Antibody variants against a DUF2795 domain-containing protein

The target is a DUF2795 domain-containing protein from the Terrabacteria group.

Target sequence: MSETPNPIQLQKYLGGVDYPASRDELIETARKNGAPDDIVDALTNAGADSFDSPTAVSSAVSGS

Starting antibody Fv, with its heavy chain (HC) and light chain (LC) each numbered sequentially: VH: QVQLVQSGAEVKKPGASVKVSCKASGYTFTDYEINWMRQAPGQGLEWMGWIFPKFDFAKYADKFQGRVTFTLDTSISTAYMELSRLRSDDTAVYYCARSLSPTGTIEAYWGQGTLVTVSS VL: DVVMTQSPLSLPVTLGQPASISCRSSQSLDVSNIGTKLHWYLQKPGQSPQLLIYKASNRFSGVPDRFSGSGSGTDFTLKISRVEAEDVGVYYCMQRLFGTSTFGQGTKLEIK

A model of the two together, with the target as the first chain:
Amino acid sequence: MSETPNPIQLQKYLGGVDYPASRDELIETARKNGAPDDIVDALTNAGADSFDSPTAVSSAVSGS
Amino acid sequence: QVQLVQSGAEVKKPGASVKVSCKASGYTFTDYEINWMRQAPGQGLEWMGWIFPKFDFAKYADKFQGRVTFTLDTSISTAYMELSRLRSDDTAVYYCARSLSPTGTIEAYWGQGTLVTVSS
Amino acid sequence: DVVMTQSPLSLPVTLGQPASISCRSSQSLDVSNIGTKLHWYLQKPGQSPQLLIYKASNRFSGVPDRFSGSGSGTDFTLKISRVEAEDVGVYYCMQRLFGTSTFGQGTKLEIK
């Protein structure tokens, strides 16, 4: 439950990302946007190294 | 046709605020980031920040943090930039721009610009 | 913050001759297996900026093929193979890495 962040909250902290984007780019962007640790952890543990869209990020974080 | 139409020129005194509007048409307003830039006379472009309408979330350049606010009225597909405690060096043309794609942040479609003059 | 430095700041060119504008960033703009987060804009006199080149080398729709972009890492170049009168204006490089943008100072291209 707590390891899968709300998709709206996740995308809030990924504002300004230019897709396609790497996981490292997402993590740094989230940190610069003030993301809490649970958002950063979810991105760190996502199953892919790069993402073509915001939807791809949400899917990877949720484990589909 | 993607179009961004900005409000008209403004003349303000130091210490006042200004609110510039940017009306969007030709696309789904909530799907694209809106960026704000300014350009002082004879100077280069300066990024002020962005707002993402879908999440009503904004990021401001450090220089403007605490003086600028981006807001939206999604019912009329309009973005707003309000700059407070104006100084003479805030005299500039202010631009809104929409990204190239819903997933990109490359400013492809620009408004016509709004001149804000701050003078005593 | 990523600092973007352009040279030259003023570029007088004879009609029909090539032009070259350099842009350097304070850190790499390359993203492994993704591309480069560097873009070029032209602001013609009295107009809003317009996108020319995105991700270092891709021409935006409607941009003539005499414009080309190249470079990677921290060093980027915009080239115009044959300058025409409508190319007059100020050219800006811009980076968008990590959710914030930075413009170069601009290069004013003029016909001499």

Every structure and binding effect described here comes from computation, and none has been measured.

What happens with HC F57I and LC K37R? HC F57 rests against target K12 and N33, while LC K37 forms salt bridges with target D18 and E25 and hydrogen bonds to the backbone of D18 and P20. The pair is predicted to be helpful and becomes the baseline. The arginine keeps the lysine's contacts, whereas the isoleucine only grazes the target. Arginine's broad, positive tip may suit this acidic patch, but the contacts do not explain the gain.

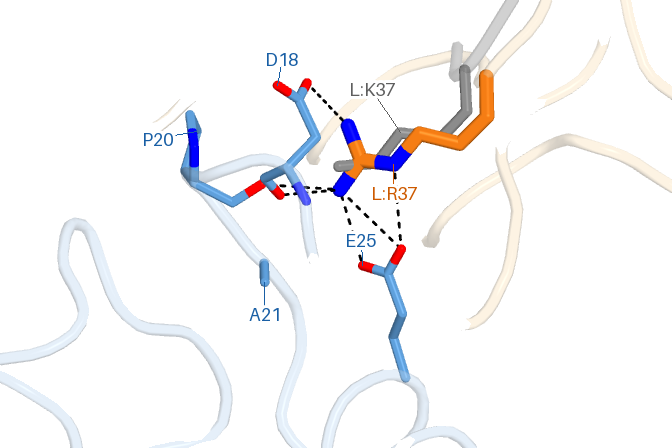
LC K37R beside target D18, P20 and E25, with the old side chain gray, the new one orange and target residues blue. These views use one predicted model apiece and draw its polar contacts as dashes; the text goes by what most predictions agree on, which may be fewer bonds.

How do HC E33L and LC R96S fare? HC E33 lightly brushes target G16, and LC R96 hydrogen bonds to that glycine's backbone. This mutant outperforms the baseline in silico, so both changes are carried forward. Neither new side chain makes much contact, but HC F52 now meets target G15 and HC F55 gains target I8 and K12, while HC T103 lets go of target Y19. Removing two charged groups may let the loops settle differently around the target's glycines.

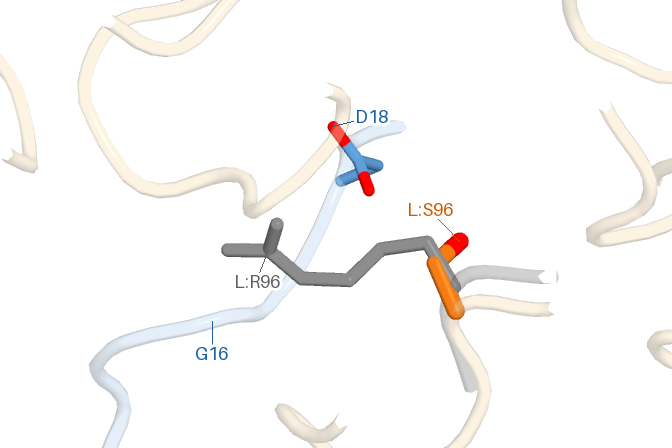
LC R96S near target G16 and D18.

What about HC F55L with HC I106G? The phenylalanine covers target I8, Q11 and K12, and the isoleucine leans on target D18. The predicted effect is strongly negative, and the baseline stays. No reliable binding arrangement emerges. Both changes remove nonpolar bulk, which may be needed against the target's helix, its loop or both.

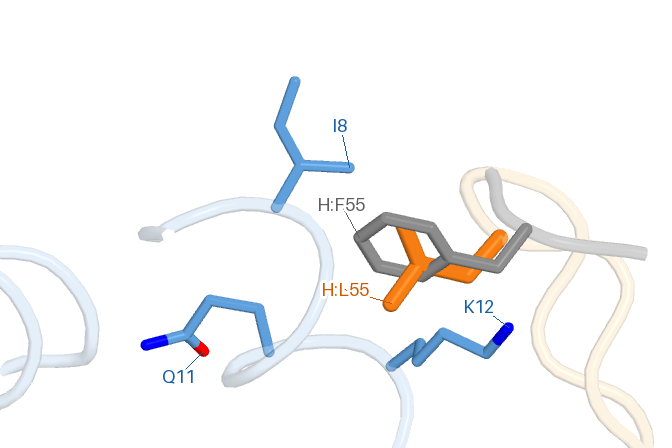
HC F55L laid onto the baseline pose, with target I8, Q11 and K12.

How does HC F55Q do alongside HC G104A? The same ring on target I8, Q11 and K12 is replaced, together with a glycine whose backbone hydrogen bonds to that of target V17. The mutant is strongly disfavored by the calculation. The glutamine only skims target Q11, the alanine touches target D18, and HC F52 and HC I106 lose their contacts. New salt bridges to target D18 apparently cannot make up for the lost packing.

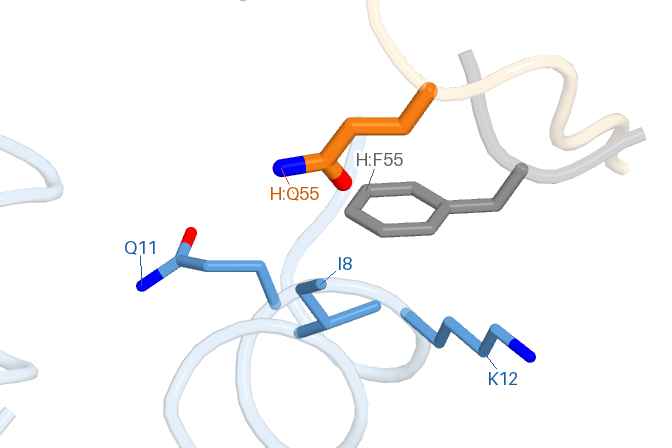
HC F55Q facing target I8, Q11 and K12.

What follows from HC I57Y and LC R37N? HC I57 lies against target K12, while LC R37 pairs with target E25 and bonds to the backbone of D18 and P20. The combination is predicted to be very harmful, and the antibody cannot be placed with confidence. Short, neutral asparagine cannot supply arginine's reach or charge, a plausible cause, although the tyrosine may contribute.

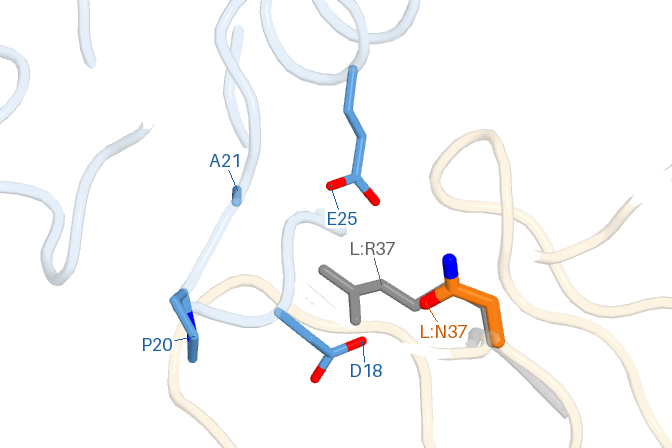
LC R37N laid onto the baseline pose, with target D18, P20 and E25.

What if HC L33E is combined with HC I106R? The leucine makes glancing contact with target G15 and G16, and the isoleucine sits against target D18. This mutant underperforms badly in silico and yields no dependable complex. An arginine near an aspartate might seem attractive, but charges in these possibly enclosed spots could cost more in lost hydration than they recover by pairing.

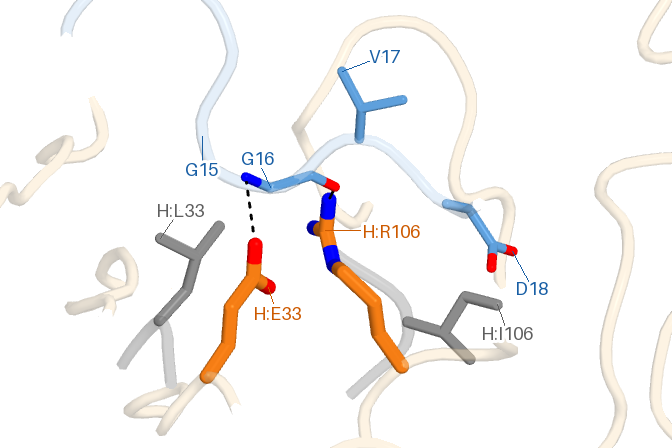
HC I106R and HC L33E around target G15, G16, V17 and D18.

How do HC L33F and HC I57V compare with the baseline? The leucine lies at the edge of target G15 and G16, and the isoleucine touches target K12. The calculation strongly disfavors the pair, leaving the binding geometry uncertain. A ring may crowd the glycine loop, or valine may be too short to reach the helix.

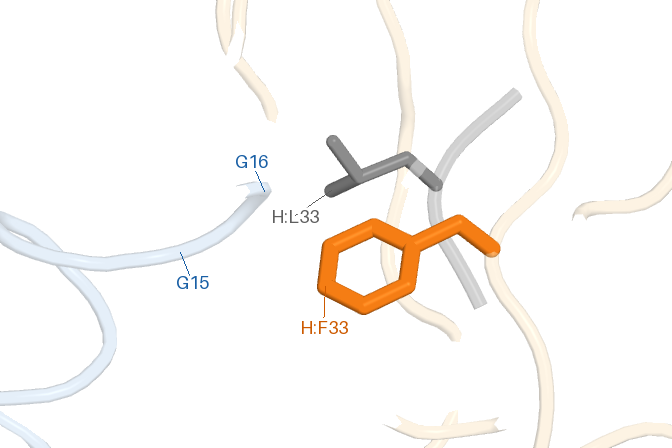
HC L33F next to target G15 and G16.

What do HC T105S and LC F98N do? The threonine scarcely meets target G16 and D18, while the phenylalanine spans target E25, E28 and K32. The predicted effect is negative. The serine gains hydrogen bonds to target G16 and D18, but the asparagine retains only target E28. Losing the ring's cover over the carbon stems of these charged helix residues probably outweighs the new bonds.

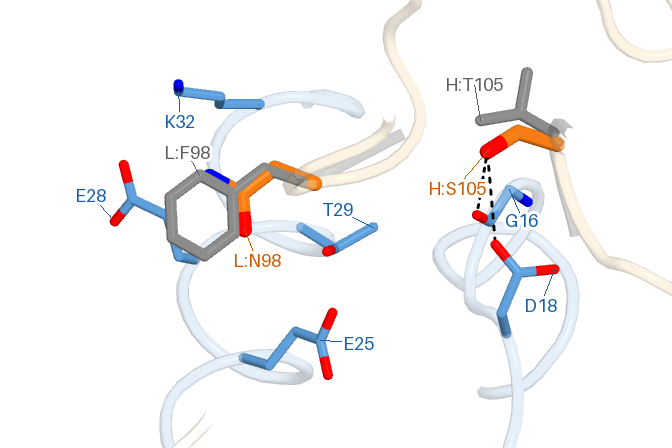
LC F98N and HC T105S with target G16, D18, E25, E28 and K32.

What comes of HC F55I plus HC S101E? HC F55 lies across target I8, Q11 and K12, and HC S101 is just within reach of target D18. The mutant underperforms by a wide margin in silico, with no trustworthy pose. Branched isoleucine may be a poor substitute for a flat ring, and glutamate could repel target D18.

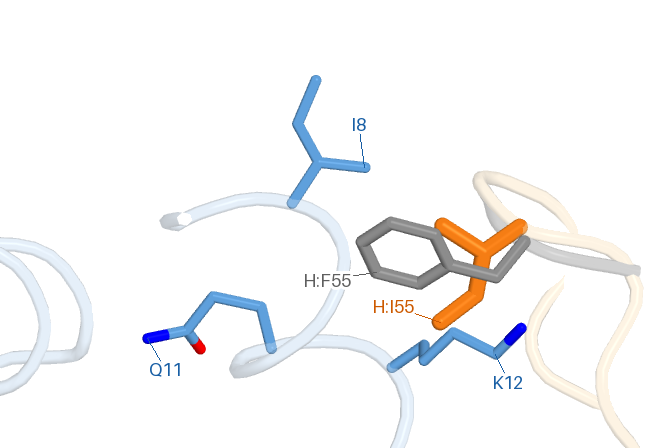
HC F55I laid onto the baseline pose, with target I8, Q11 and K12.

What happens when HC I57W, HC G104W and LC V31N come together? The old residues contact target K12, the backbone of V17, and E25, respectively. The set is predicted to be very harmful, and no convincing complex forms in the model. Tryptophan in place of a glycine so close to the target backbone is a likely obstacle, though the three effects cannot be separated.

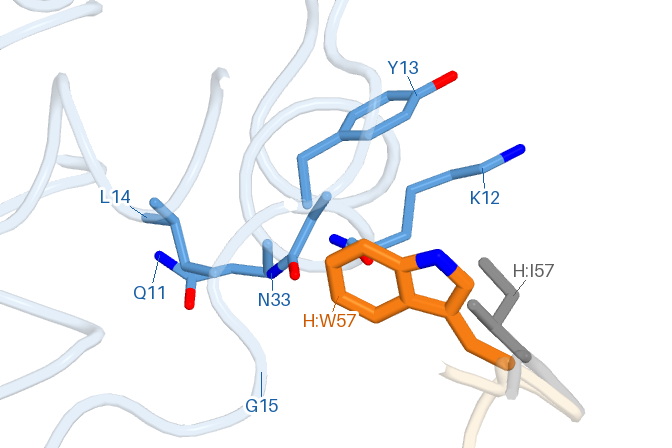
HC I57W laid onto the baseline pose, with target Q11 through G15 and N33.

What about HC I57F, HC P102Y and LC A56V? The isoleucine rests on target K12, while the proline and alanine have no consistent target contact. The mutant is favored by the calculation and becomes the baseline. The restored HC F57 reaches target K12, Y13 and N33, and HC Y102 lies against target P54, while LC V56 stays out of contact. The two rings plausibly supply the gain, one bridging two helices and the other meeting a proline, a common partner for aromatic side chains.

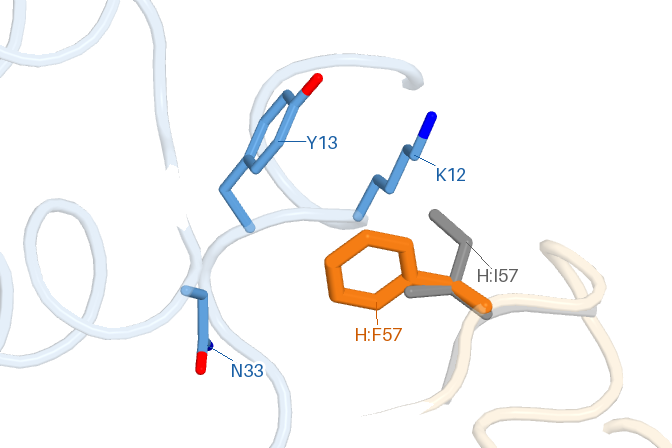
HC I57F among target K12, Y13 and N33.

How do HC S101N, HC I106S and LC V31R fare? In this baseline the serine hydrogen bonds to target D18, the isoleucine presses on the same residue, and the valine touches target E25. The predicted effect is strongly negative. Both new HC residues merely brush target D18, and the arginine finds no steady partner despite the nearby glutamate. Losing close packing at both acidic residues may be responsible.

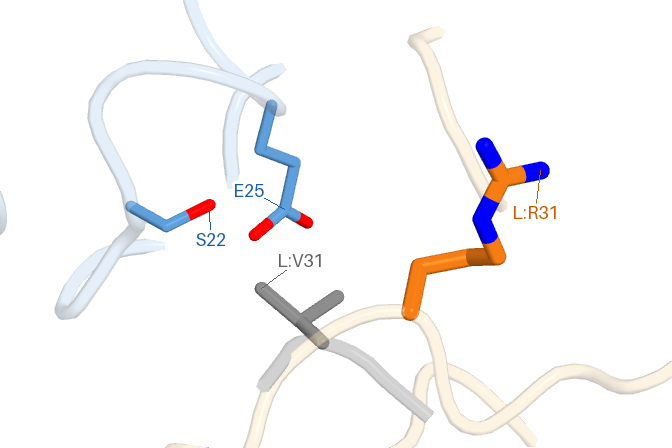
LC V31R near target S22 and E25.

What is the effect of HC F57E with LC V31S? The ring contacts target K12, Y13 and N33, and the valine sits against target E25. The pair is heavily disfavored by the calculation, which settles on no clear pose. Any attraction between glutamate and target K12 seems insufficient to replace two nonpolar side chains.

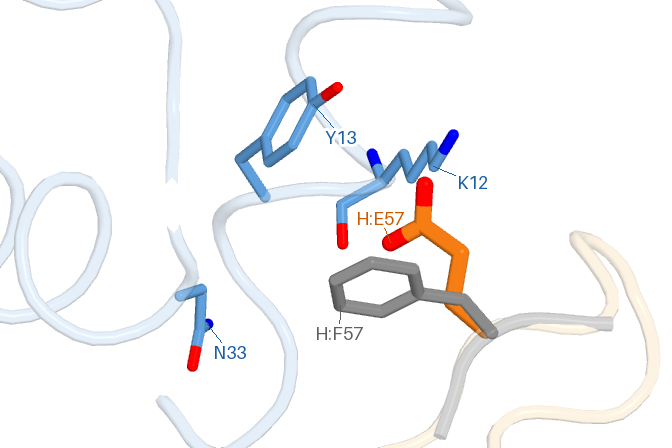
HC F57E laid onto the baseline pose, with target K12, Y13 and N33.

Where do HC T105H and LC F98E lead? The threonine grazes target G16 and D18, and the phenylalanine lies along target E25, E28 and K32. In silico, the mutant underperforms severely. The histidine residue adds hydrogen bonds to target G16 and D18. The glutamate forms a salt bridge with target K32 but also sits close to the like charge of E28, so repulsion and the missing ring are the likely costs.

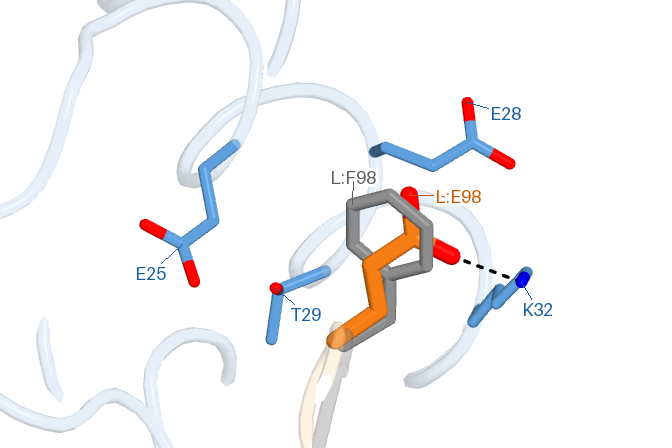
LC F98E against target E25, E28, T29 and K32.

What if HC F57E is paired with HC G104P? This replaces the ring on target K12, Y13 and N33 and the glycine bonded to the backbone of target V17. The result is predicted to be very harmful, with no reliable placement of the antibody. Beyond the loss of the ring, proline lacks a backbone NH and restricts loop shape, which could spoil the fit.

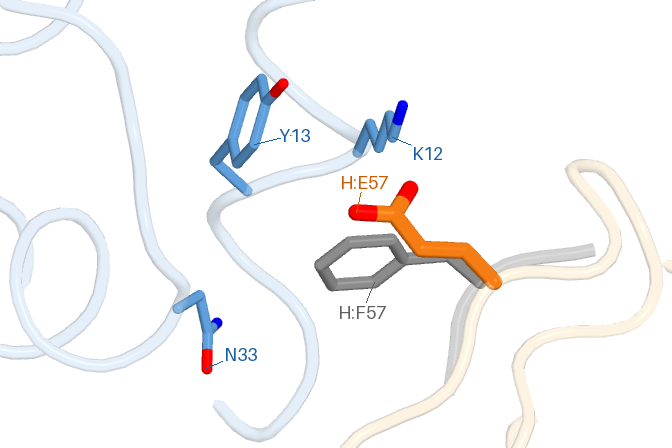
HC F57E overlaid on the baseline pose beside target K12, Y13 and N33.

How do HC S101F and HC T105N compare? The serine hydrogen bonds to target D18, and the threonine lightly touches target G16 and D18. The pair is predicted to be harmless but offers no clear gain, so the baseline stays. HC N105 meets target G16 and bonds to D18 through its own backbone, while HC F101 hardly touches target D18, and HC T103 and HC G104 lose their bonds to target V17. Gains and losses appear to cancel.

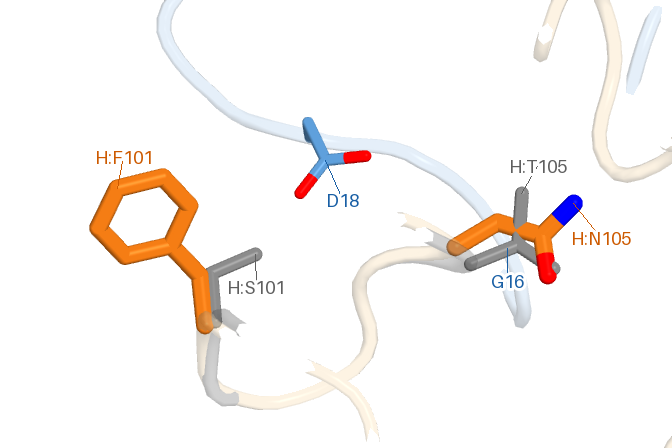
HC T105N and HC S101F with target G16 and D18.

What do HC F57L and LC I34M bring? The phenylalanine spans target K12, Y13 and N33, and the isoleucine nestles among target P20, A21, S22 and S50. The calculation strongly disfavors this mutant. The leucine keeps only target K12, the methionine just skims target S22 and E25, and HC K59 loses its hydrogen bonds to target K32 and N33. Both replacements are nonpolar, which suggests that shape matters as well as hydrophobicity.

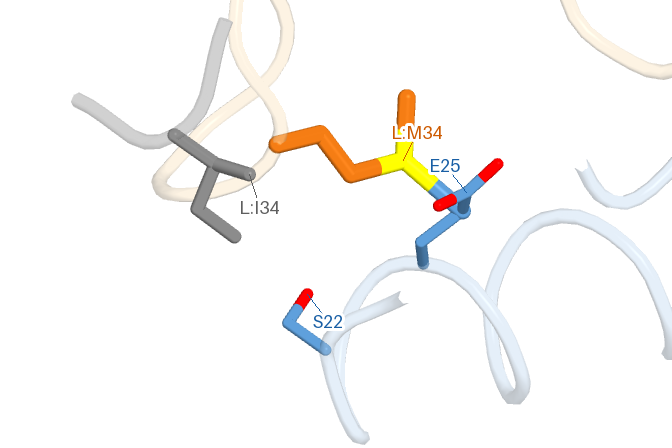
LC I34M near target S22 and E25, with the baseline antibody laid onto the mutant's pose.

What happens with HC W50S, HC F55R and HC G104Y? The tryptophan covers target G15 and N33, the phenylalanine covers target I8, Q11 and K12, and the glycine bonds to the backbone of target V17. The predicted effect is strongly negative, and the pose is unresolved. Removing two rings, placing a positive charge near target K12 and crowding the glycine's position could each contribute.

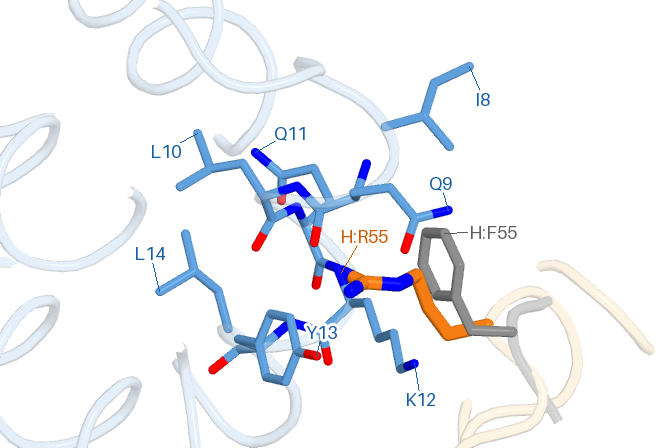
HC F55R laid onto the baseline pose, with target I8 through L14.

The best design overall is the baseline established by HC I57F, HC P102Y and LC A56V. It differs from the start by HC E33L, HC P102Y, LC K37R, LC A56V and LC R96S, with HC F57 back in place. It far outperforms the start in silico, and its interface is predicted with moderate confidence.

Its sequence: VH: QVQLVQSGAEVKKPGASVKVSCKASGYTFTDYLINWMRQAPGQGLEWMGWIFPKFDFAKYADKFQGRVTFTLDTSISTAYMELSRLRSDDTAVYYCARSLSYTGTIEAYWGQGTLVTVSS VL: DVVMTQSPLSLPVTLGQPASISCRSSQSLDVSNIGTRLHWYLQKPGQSPQLLIYKVSNRFSGVPDRFSGSGSGTDFTLKISRVEAEDVGVYYCMQSLFGTSTFGQGTKLEIK

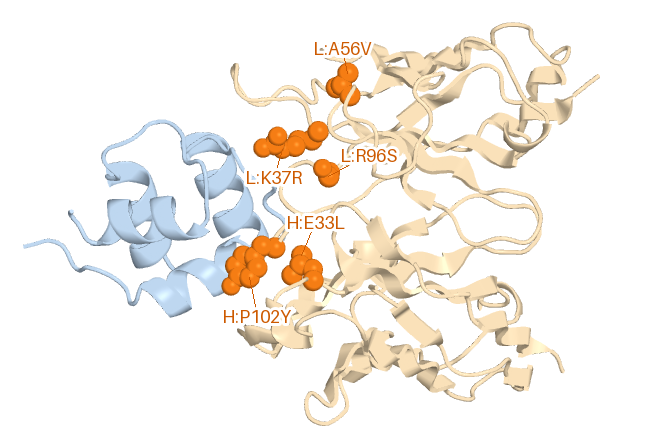
The whole final complex, with the target pale blue, the antibody pale orange and side chains that differ from the start as orange spheres.

What does this target want from a binder? Because the changes always come in groups, the preference at any one position is an inference. The predictions favor aromatic rings against the target's helices: HC F55 on I8, Q11 and K12, HC F57 on K12, Y13 and N33, HC Y102 on P54, and LC F98 on E25, E28 and K32. HC W50 and HC F52 cover target G15, while HC K59 hydrogen bonds to target K32 and N33.

Along the target loop from G15 to S22, they favor a close fit, with glycine at HC 104 and branched nonpolar side chains at HC I106, LC I34 and nearby LC V31. A long, positive LC R37 links that loop's backbone to target E25, and uncharged HC L33 and LC S96 are preferred as a pair beside target G16. HC 101 and HC 105 allow some variation.

The predictions argue against trading the rings for smaller or polar side chains, replacing HC G104, and adding a charge merely because an opposite one lies nearby. Extra hydrogen bonds and salt bridges do not rescue the mutants that give up ring packing at HC 55 or LC 98.